Designing a minibinder against a Desulfarculus nucleotidyl transferase domain

The target was a polymerase nucleotidyl transferase domain-containing protein from Desulfarculus sp.

Target sequence: MSPQAVNSARAAQELAHRIAPVLRRFGVVRAGLFGSVARGEAGPASDVDLLVEYQPGRRLRLRDLVALHDEVERVAGRKAQVIEYRLLRERIRERVLAEQVPVL

Starting binder: MARRYTIRRIHSGSMEGELLDGSEAYLRYALAVRVVGEDGEPAYVYLGLDVDEDGRLVAVAAELDEDSEIEMTEERLRELAEEVVRDLLR

Structure prediction before any mutation:
């Protein structure tokens, strides 16, 4: 494993640790980073791609969705995209789940 | 209008939402629009939007601050949502 790969893995895990407390406050029970951050290909301007699963039966108000996104972006220091696991496109599902870095 | 709201592309996945008529839909975008009420105090209108593949607005959900003096008709909320969609497509 190259020094570059080790540093990228550590960076993704550090980001996950910063995001996890935010997600717990909003009733998220499973989450993972995917995309360029998870693959170790993220640059300073890369968005954070985040998969979430909410507590069964949980319905978020619009203000809660906005607050969740704002807080994720605040602790991550960059723009974020938050997608529910159940909405992940079938064609890329297996690859994304295999590459994800667990947050919760 | 540029100072009336700050558009944040906060969510690009679909979430369950309740439309203005009480029916349920999946929403692609959620954002907060900062408006100024008749008393001059700022408040937020929270919007959930869905658009089709051509970028046309197909669904709107809205939530107003419960403590605000802001009143917005369904028609005004849809007009605001159309403005936001135009900005998103730029």
């Amino acid at each position: 494993m190259s020094p570059q790969a080790v540093n990228s893995a550590r960076a993704a895990q550090e980001l996950a640790h910063r995001i996890a407390p935010v997600l717990r406050r909003f009733g998220v029970v499973r989450a993972g980073l995917f995309g360029s951050v998870a693959r170790g290909e993220a640059g300073p301007a890369s968005d954070v791609d985040l998969l979430v699963e909410y507590q069964p039966g949980r319905r978020l108000r619009l203000r809660d969705l906005v607050a969740l996104h704002d807080e994720v972006e605040r602790v991550a220091g960059r723009k974020a995209q938050v997608i529910e696991y159940r909405l992940l496109r079938e064609r890329i599902r297996e690859r994304v789940l295999a590459e994800q870095v667990p947050v919760l | 209008m540029a100072r009336r709201y700050t558009i944040r592309r906060i969510h690009s996945g679909s979430m369950e939402g309740e439309l203005l008529d009480g029916s349920e839909a999946y929403l692609r975008y959620a954002l907060a629009v900062r408006v100024v009420g008749e008393d001059g105090e700022p408040a937020y209108v929270y919007l959930g939007l869905d658009v089709d593949e051509d970028g046309r607005l197909v669904a709107v959900a809205a939530e107003l601050d419960e403590d605000s003096e802001i009143e917005m008709t369904e028609e005004r909320l849809r007009e605001l949502a159309e403005e936001v969609v135009r900005d998103l497509l730029r």

All structures and binding outcomes here were predicted by computer, not measured.

1. G13I+M15A+E16I raised predicted affinity sharply and became the baseline. On the binder's first strand, I13 packed against the target's H69, while A15 kept methionine's contact with target L65. Position 16 traded a salt bridge to target R86 for packing on R86 and L87 and a backbone hydrogen bond to E84. Added nonpolar contact may have helped, though no substitution was tested alone.

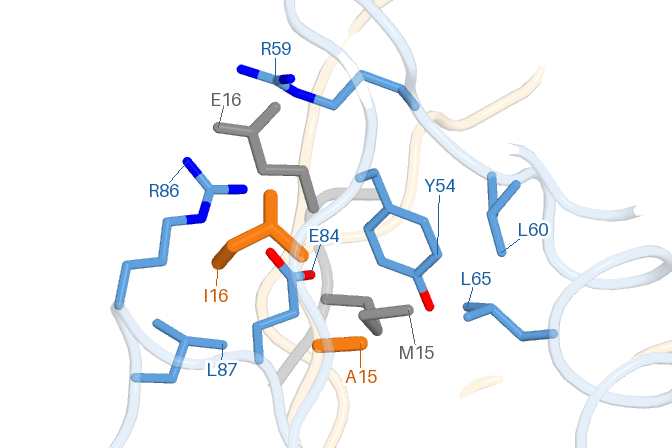
Binder E16I and M15A near target L65, E84, R86 and L87, with old side chains gray, new ones orange and target residues blue. Throughout, dashed lines are the polar contacts of just the one model drawn; the discussion ignores those that don't recur across predictions.

2. With H11Y+I13D+L20E+E24R, predicted affinity fell steeply, so the baseline stayed. The variant could not be placed reliably on the target. Binder H11 had hydrogen-bonded to the target's D70 and E73, and I13 and L20 had packed on its H69 and R61. Charging those nonpolar positions may have been costly.

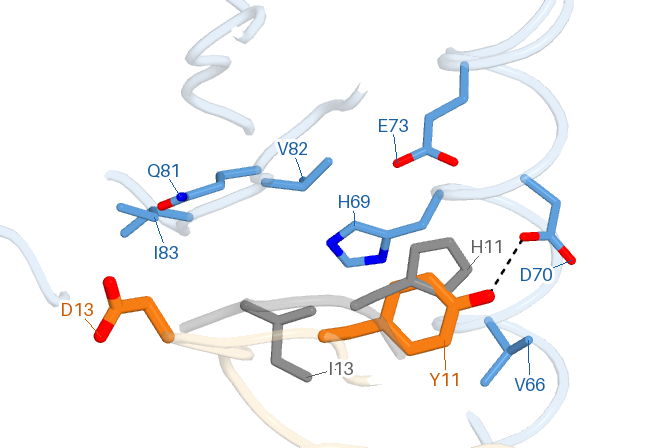
Binder H11Y and I13D beside target V66, H69, D70 and E73.

3. E18A+E24R also caused a large drop in predicted affinity. Binder E18 had packed on the target's R59 and made a backbone hydrogen bond with its L60, while E24, on the second strand, formed a salt bridge with R59. Neither replacement held a steady contact, and the binder shifted. Removing acids near an arginine plausibly weakened the attraction.

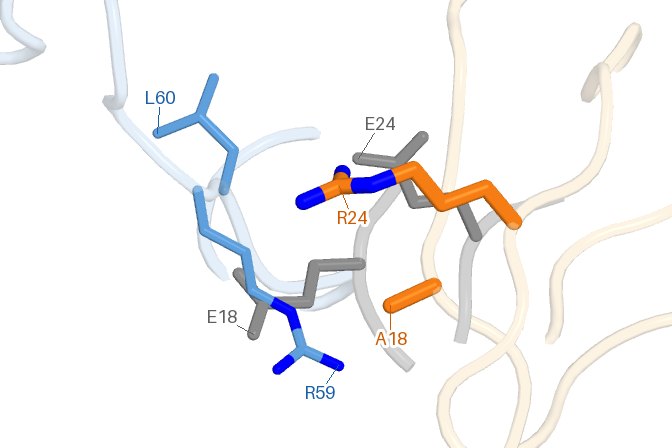
Binder E18A and E24R near target R59 and L60.

4. Predicted affinity rose with R9K+L31F, which became the baseline. Both positions stayed peripheral, with binder K9 grazing target E73 and F31 grazing target V66. Binder E63 regained a hydrogen bond to the backbone of target L62, but S14 and I16 lost backbone bonds to the target. These contacts did not readily explain the gain.

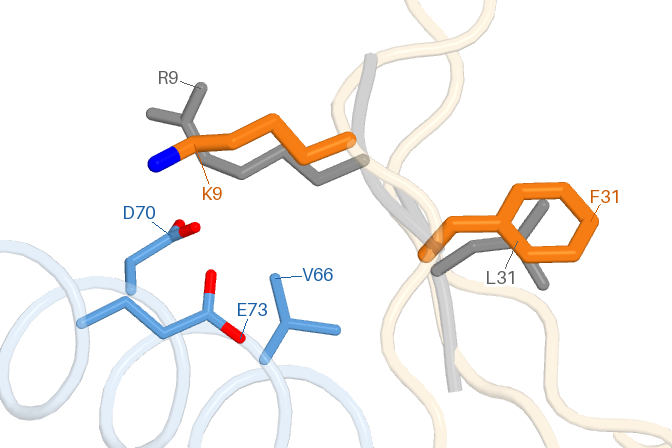
Binder R9K and L31F with target V66, D70 and E73.

5. I16L+L47M+E63R+D67M lowered predicted affinity greatly and left no dependable binding pose. The binder's E63 had rested against target R61 and L62, and its loop residue D67 had paired with target R63. Removing acids and adding a positive charge beside these arginines was a likely problem.

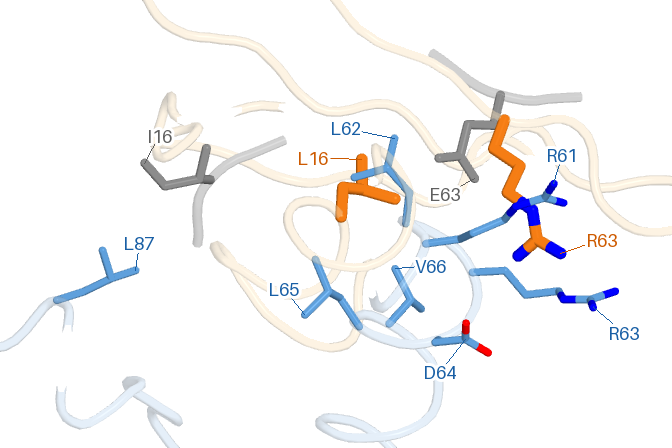
Binder E63R and I16L, overlaid on the earlier pose, with target R61, L62, R63 and L87.

6. For H11L+E24W, predicted affinity fell a long way. Binder L11 still packed on target V66 and H69 but could not make histidine's hydrogen bonds to D70 and E73. Binder W24 lay against target R59 without the former salt bridge. Packing alone seemed a poor replacement for these polar interactions.

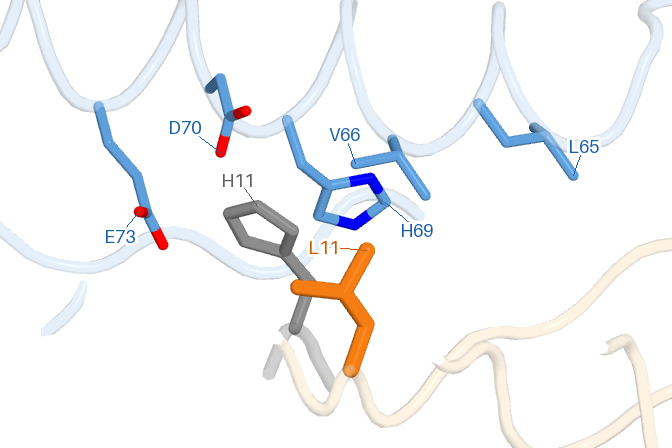
Binder H11L facing target V66, H69, D70 and E73.

7. F31M+A62K brought a steep fall in predicted affinity. Binder M31 lost the light touch on target V66, while K62, on the fourth strand, packed on target L62, which alanine had only brushed. The binder moved, and its D67 lost the salt bridge to target R63. A long, charged side chain may have fitted poorly beside that leucine.

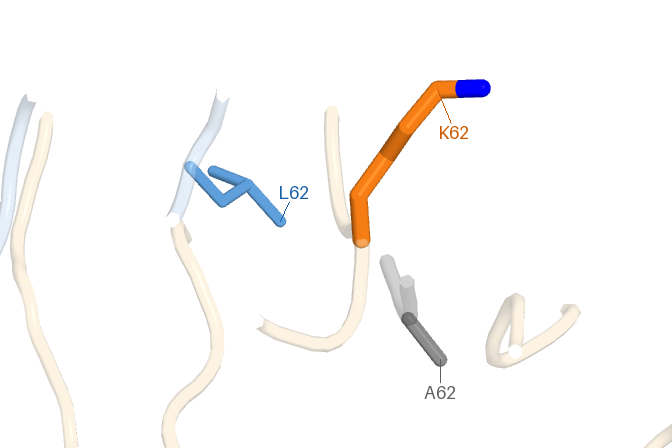
Binder A62K next to target L62.

8. Predicted affinity dropped heavily with H11N+I13S+A15W. Binder N11 kept a hydrogen bond to target D70 but lost E73 and V66, and S13 hydrogen-bonded to target H69 instead of packing on it. Binder W15 reached target L62 and E84 as well as L65, and new backbone bonds formed. These additions apparently could not offset the losses along the target's helix.

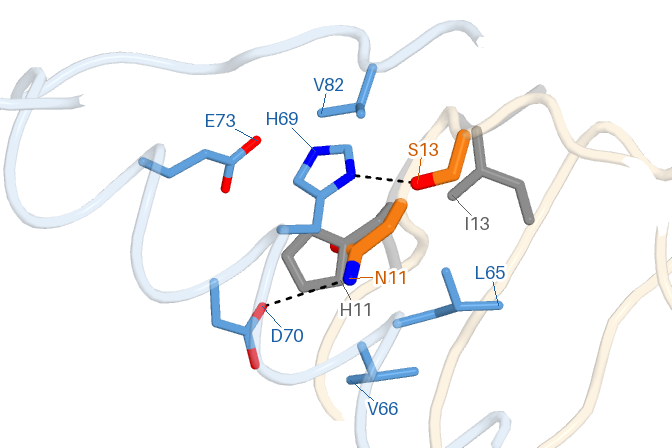
Binder H11N and I13S near target V66, H69, D70 and E73.

9. S12R+I13L lowered predicted affinity. Binder R12 kept the backbone hydrogen bond to target H69 and added packing on Q81. Binder L13 packed on target L65 instead of H69, while A15 lost its own contact with L65. Isoleucine's shape may have mattered, although salt bridges from binder E66 and D67 also disappeared.

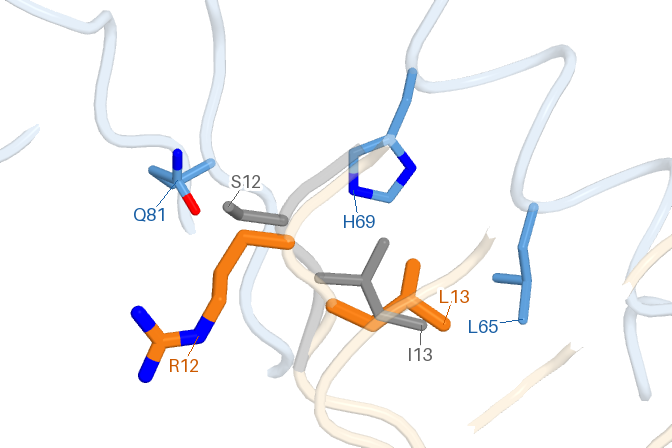
Binder S12R and I13L with target L65, H69 and Q81.

10. After K9L+A62Y+D67M, predicted affinity was far lower, and no convincing complex emerged. Binder positions 9 and 62 had only skimmed the target, whereas D67 had formed a salt bridge with its R63. Losing that charge or crowding position 62 could have been responsible.

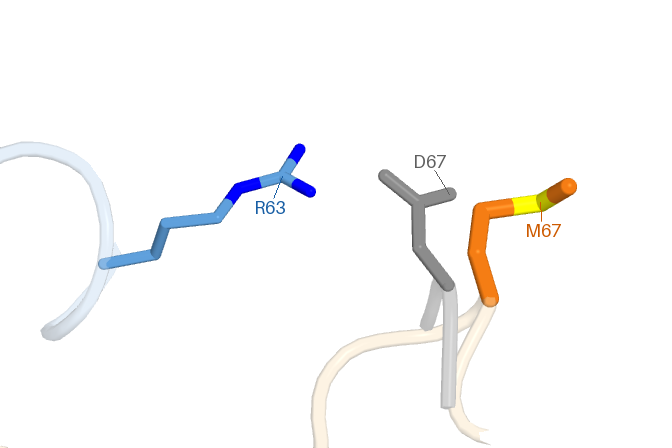
Binder D67M, overlaid on the earlier pose, beside target R63.

11. F31L+Y46I+E63Y reduced predicted affinity. On the binder's third strand, Y46 had covered target L62, R63 and V66, but the smaller isoleucine reached only L62. Binder Y63 packed on target L62 and R63 without glutamate's hydrogen bond to the L62 backbone, and L31 made no lasting contact. Thinner coverage of this helix probably contributed.

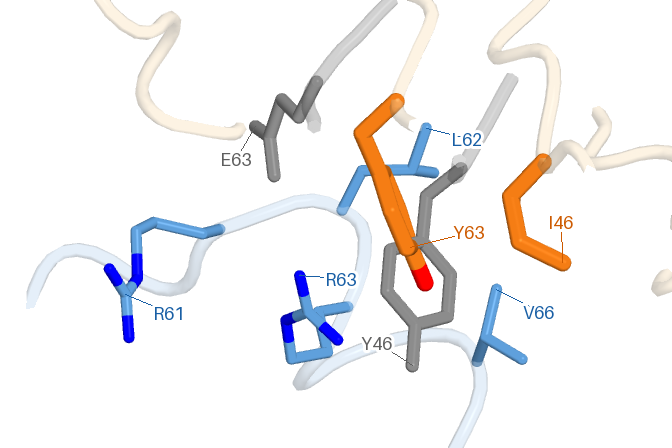
Binder E63Y and Y46I around target R61, L62, R63 and V66.

12. Predicted affinity plunged with S12A+I13F+L47K, and the binder's placement became uncertain. Its S12 and I13 had both engaged target H69, while L47 lay just within reach of target L62. Phenylalanine may have been too bulky, or lysine may have disturbed the binder's sheet.

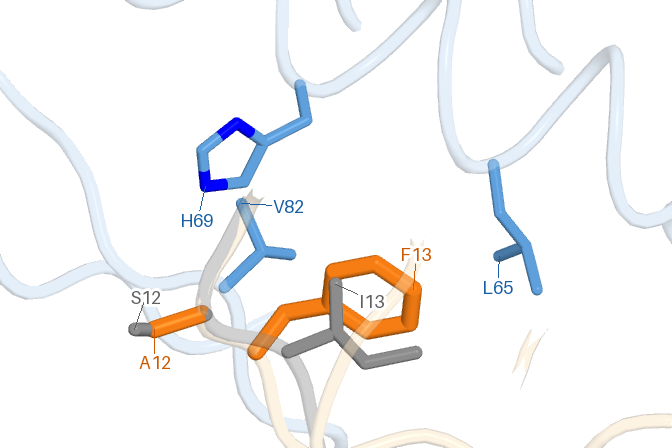
Binder I13F and S12A near target L65, H69 and V82.

13. K9R+S12L+I13G+F31L sent predicted affinity far down, again without a trustworthy pose. Three of these substitutions restored starting residues. Glycine removed the side chain that had packed on target H69, and its flexibility may also have loosened the binder's first strand.

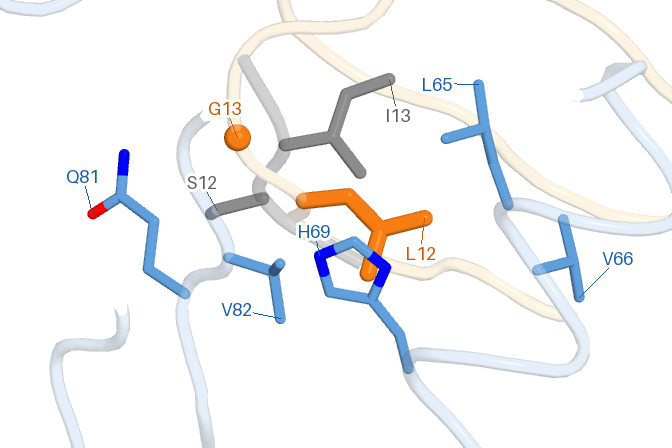
Binder S12L and I13G, overlaid on the earlier pose, with target L65, H69, Q81 and V82.

14. With K9R+F31Y+A32L, predicted affinity fell sharply. Binder R9 gained a salt bridge to target D70, but Y31 and L32 lost their predecessors' faint contacts with target V66. Binder D67 also let go of target R63. These modest changes left the size of the fall unexplained.

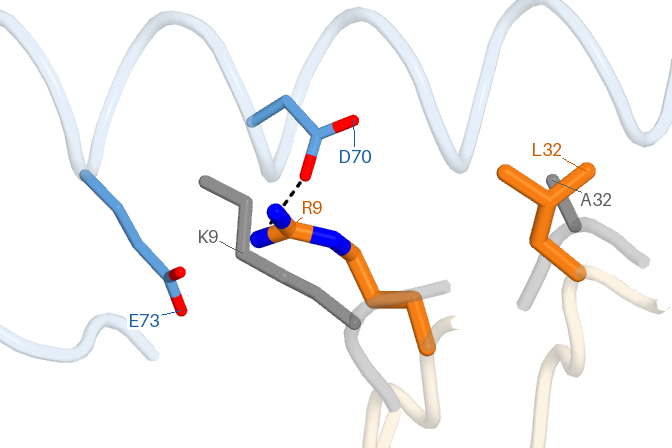
Binder K9R and A32L with target D70 and E73.

15. I13N+A15W+E66W cut predicted affinity severely and produced no reliable arrangement. Binder I13 and A15 had packed on target H69 and L65, and loop residue E66 had formed salt bridges with target R61 and R63. Tryptophan could not supply that charge, and asparagine was probably a poor stand-in for isoleucine.

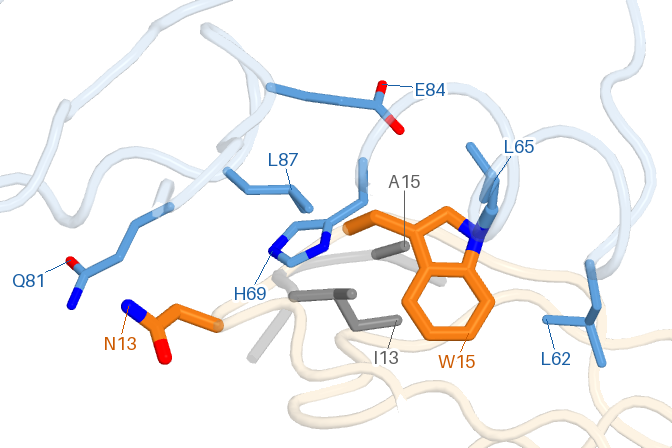
Binder A15W and I13N near target L62, L65, H69 and E84.

16. A large fall in predicted affinity followed I13L+E24L. As in round 9, binder L13 settled on target L65 rather than H69. Binder L24 lost the link to target R59, and the salt bridges from E66 and D67 to target R63 vanished, although E63 gained one. The result again suggested that leucine could not simply replace isoleucine.

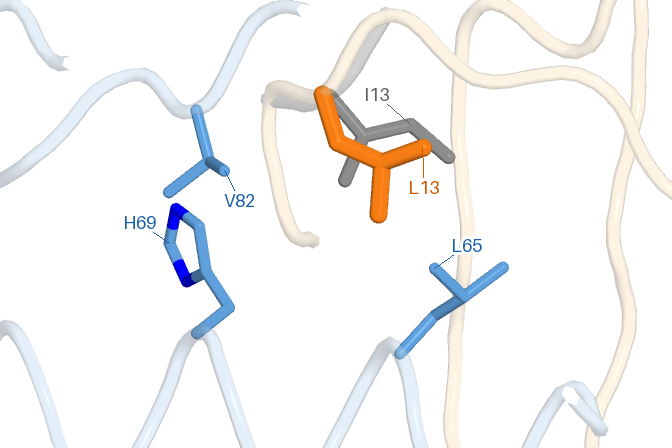
Binder I13L with target L65, H69 and V82.

17. G17Y+E18V+L20P raised predicted affinity and became the baseline. Where glycine had made no steady contact, binder Y17 packed on target R61, L62 and L65 and hydrogen-bonded to the L62 backbone. Binder V18 packed on target R59, which glutamate had only grazed in this baseline's model, while position 20 stayed off the interface. Tyrosine's ring and hydroxyl offered the likeliest explanation, though it was not tested alone.

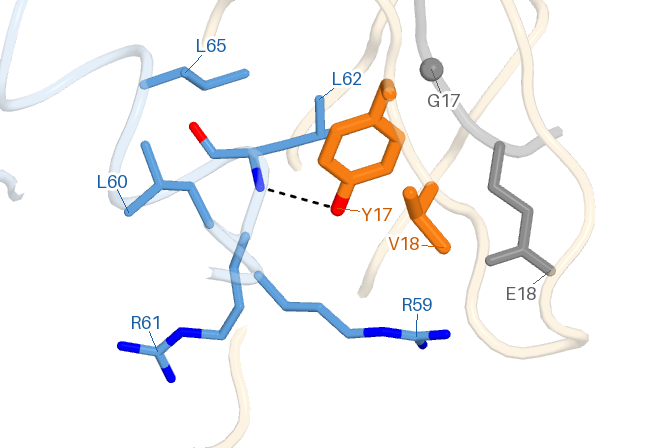
Binder G17Y and E18V against target R59, R61, L62 and L65.

18. Predicted affinity rose with S12P+S14V+A30V+A32S, and all four were kept. Binder P12 exchanged a backbone hydrogen bond to target H69 for packing, while retaining its contacts with Q81 and V82. Binder V14 kept its backbone bonds to target V82 and E84 and extended its packing from I83 to L87. Binder V30 packed on target L62 and V66, which alanine had only brushed, and S32 just reached V66. Compact nonpolar side chains seemed to fill gaps while preserving the strand pairing.

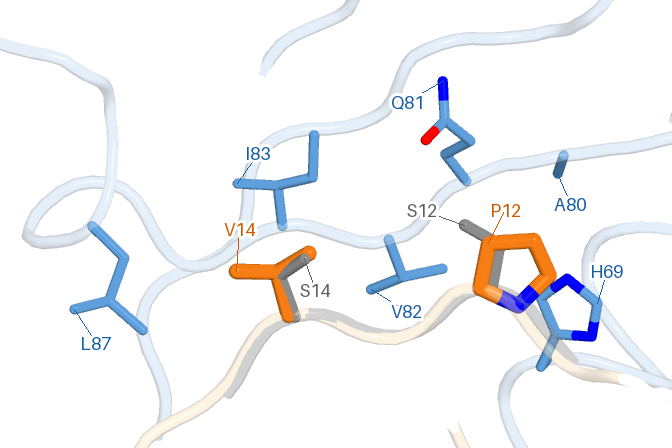
Binder S14V and S12P along target H69, Q81, V82, I83 and L87.

The best design combined rounds 1, 4, 17 and 18, with a confidently modelled interface and far higher predicted affinity than the start.

Final binder: MARRYTIRKIHPIVAIYVLPDGSEAYLRYVFSVRVVGEDGEPAYVYLGLDVDEDGRLVAVAAELDEDSEIEMTEERLRELAEEVVRDLLR

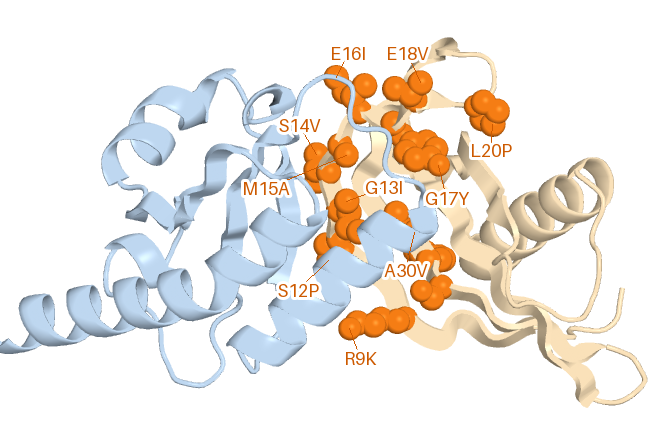
The final complex, with the target pale blue, the binder pale orange and side chains changed from the start as orange spheres.

For this target, the predictions favor a binder strand that pairs with the backbone of target V82 and E84. That strand did best with compact nonpolar residues (P12, I13, V14, A15, I16 and V18), H11 against target H69, and Y17 across target R61, L62 and L65. Behind it, binder V30 and Y46 covered target L62 and V66.

At the edges, the predictions favor complementary charge: binder K9 near target D70 and E73, and acidic D65, E66 and D67 near the target's R61 and R63, with binder E63 bonding to the target L62 backbone.

They disfavor replacing binder H11 or I13, enlarging A15 or A62, and removing the acids at 63, 66 or 67. Changes to E24 or F31 also accompanied falls, although neither featured among the final contacts. Because substitutions always came in groups, each of these preferences remains an inference.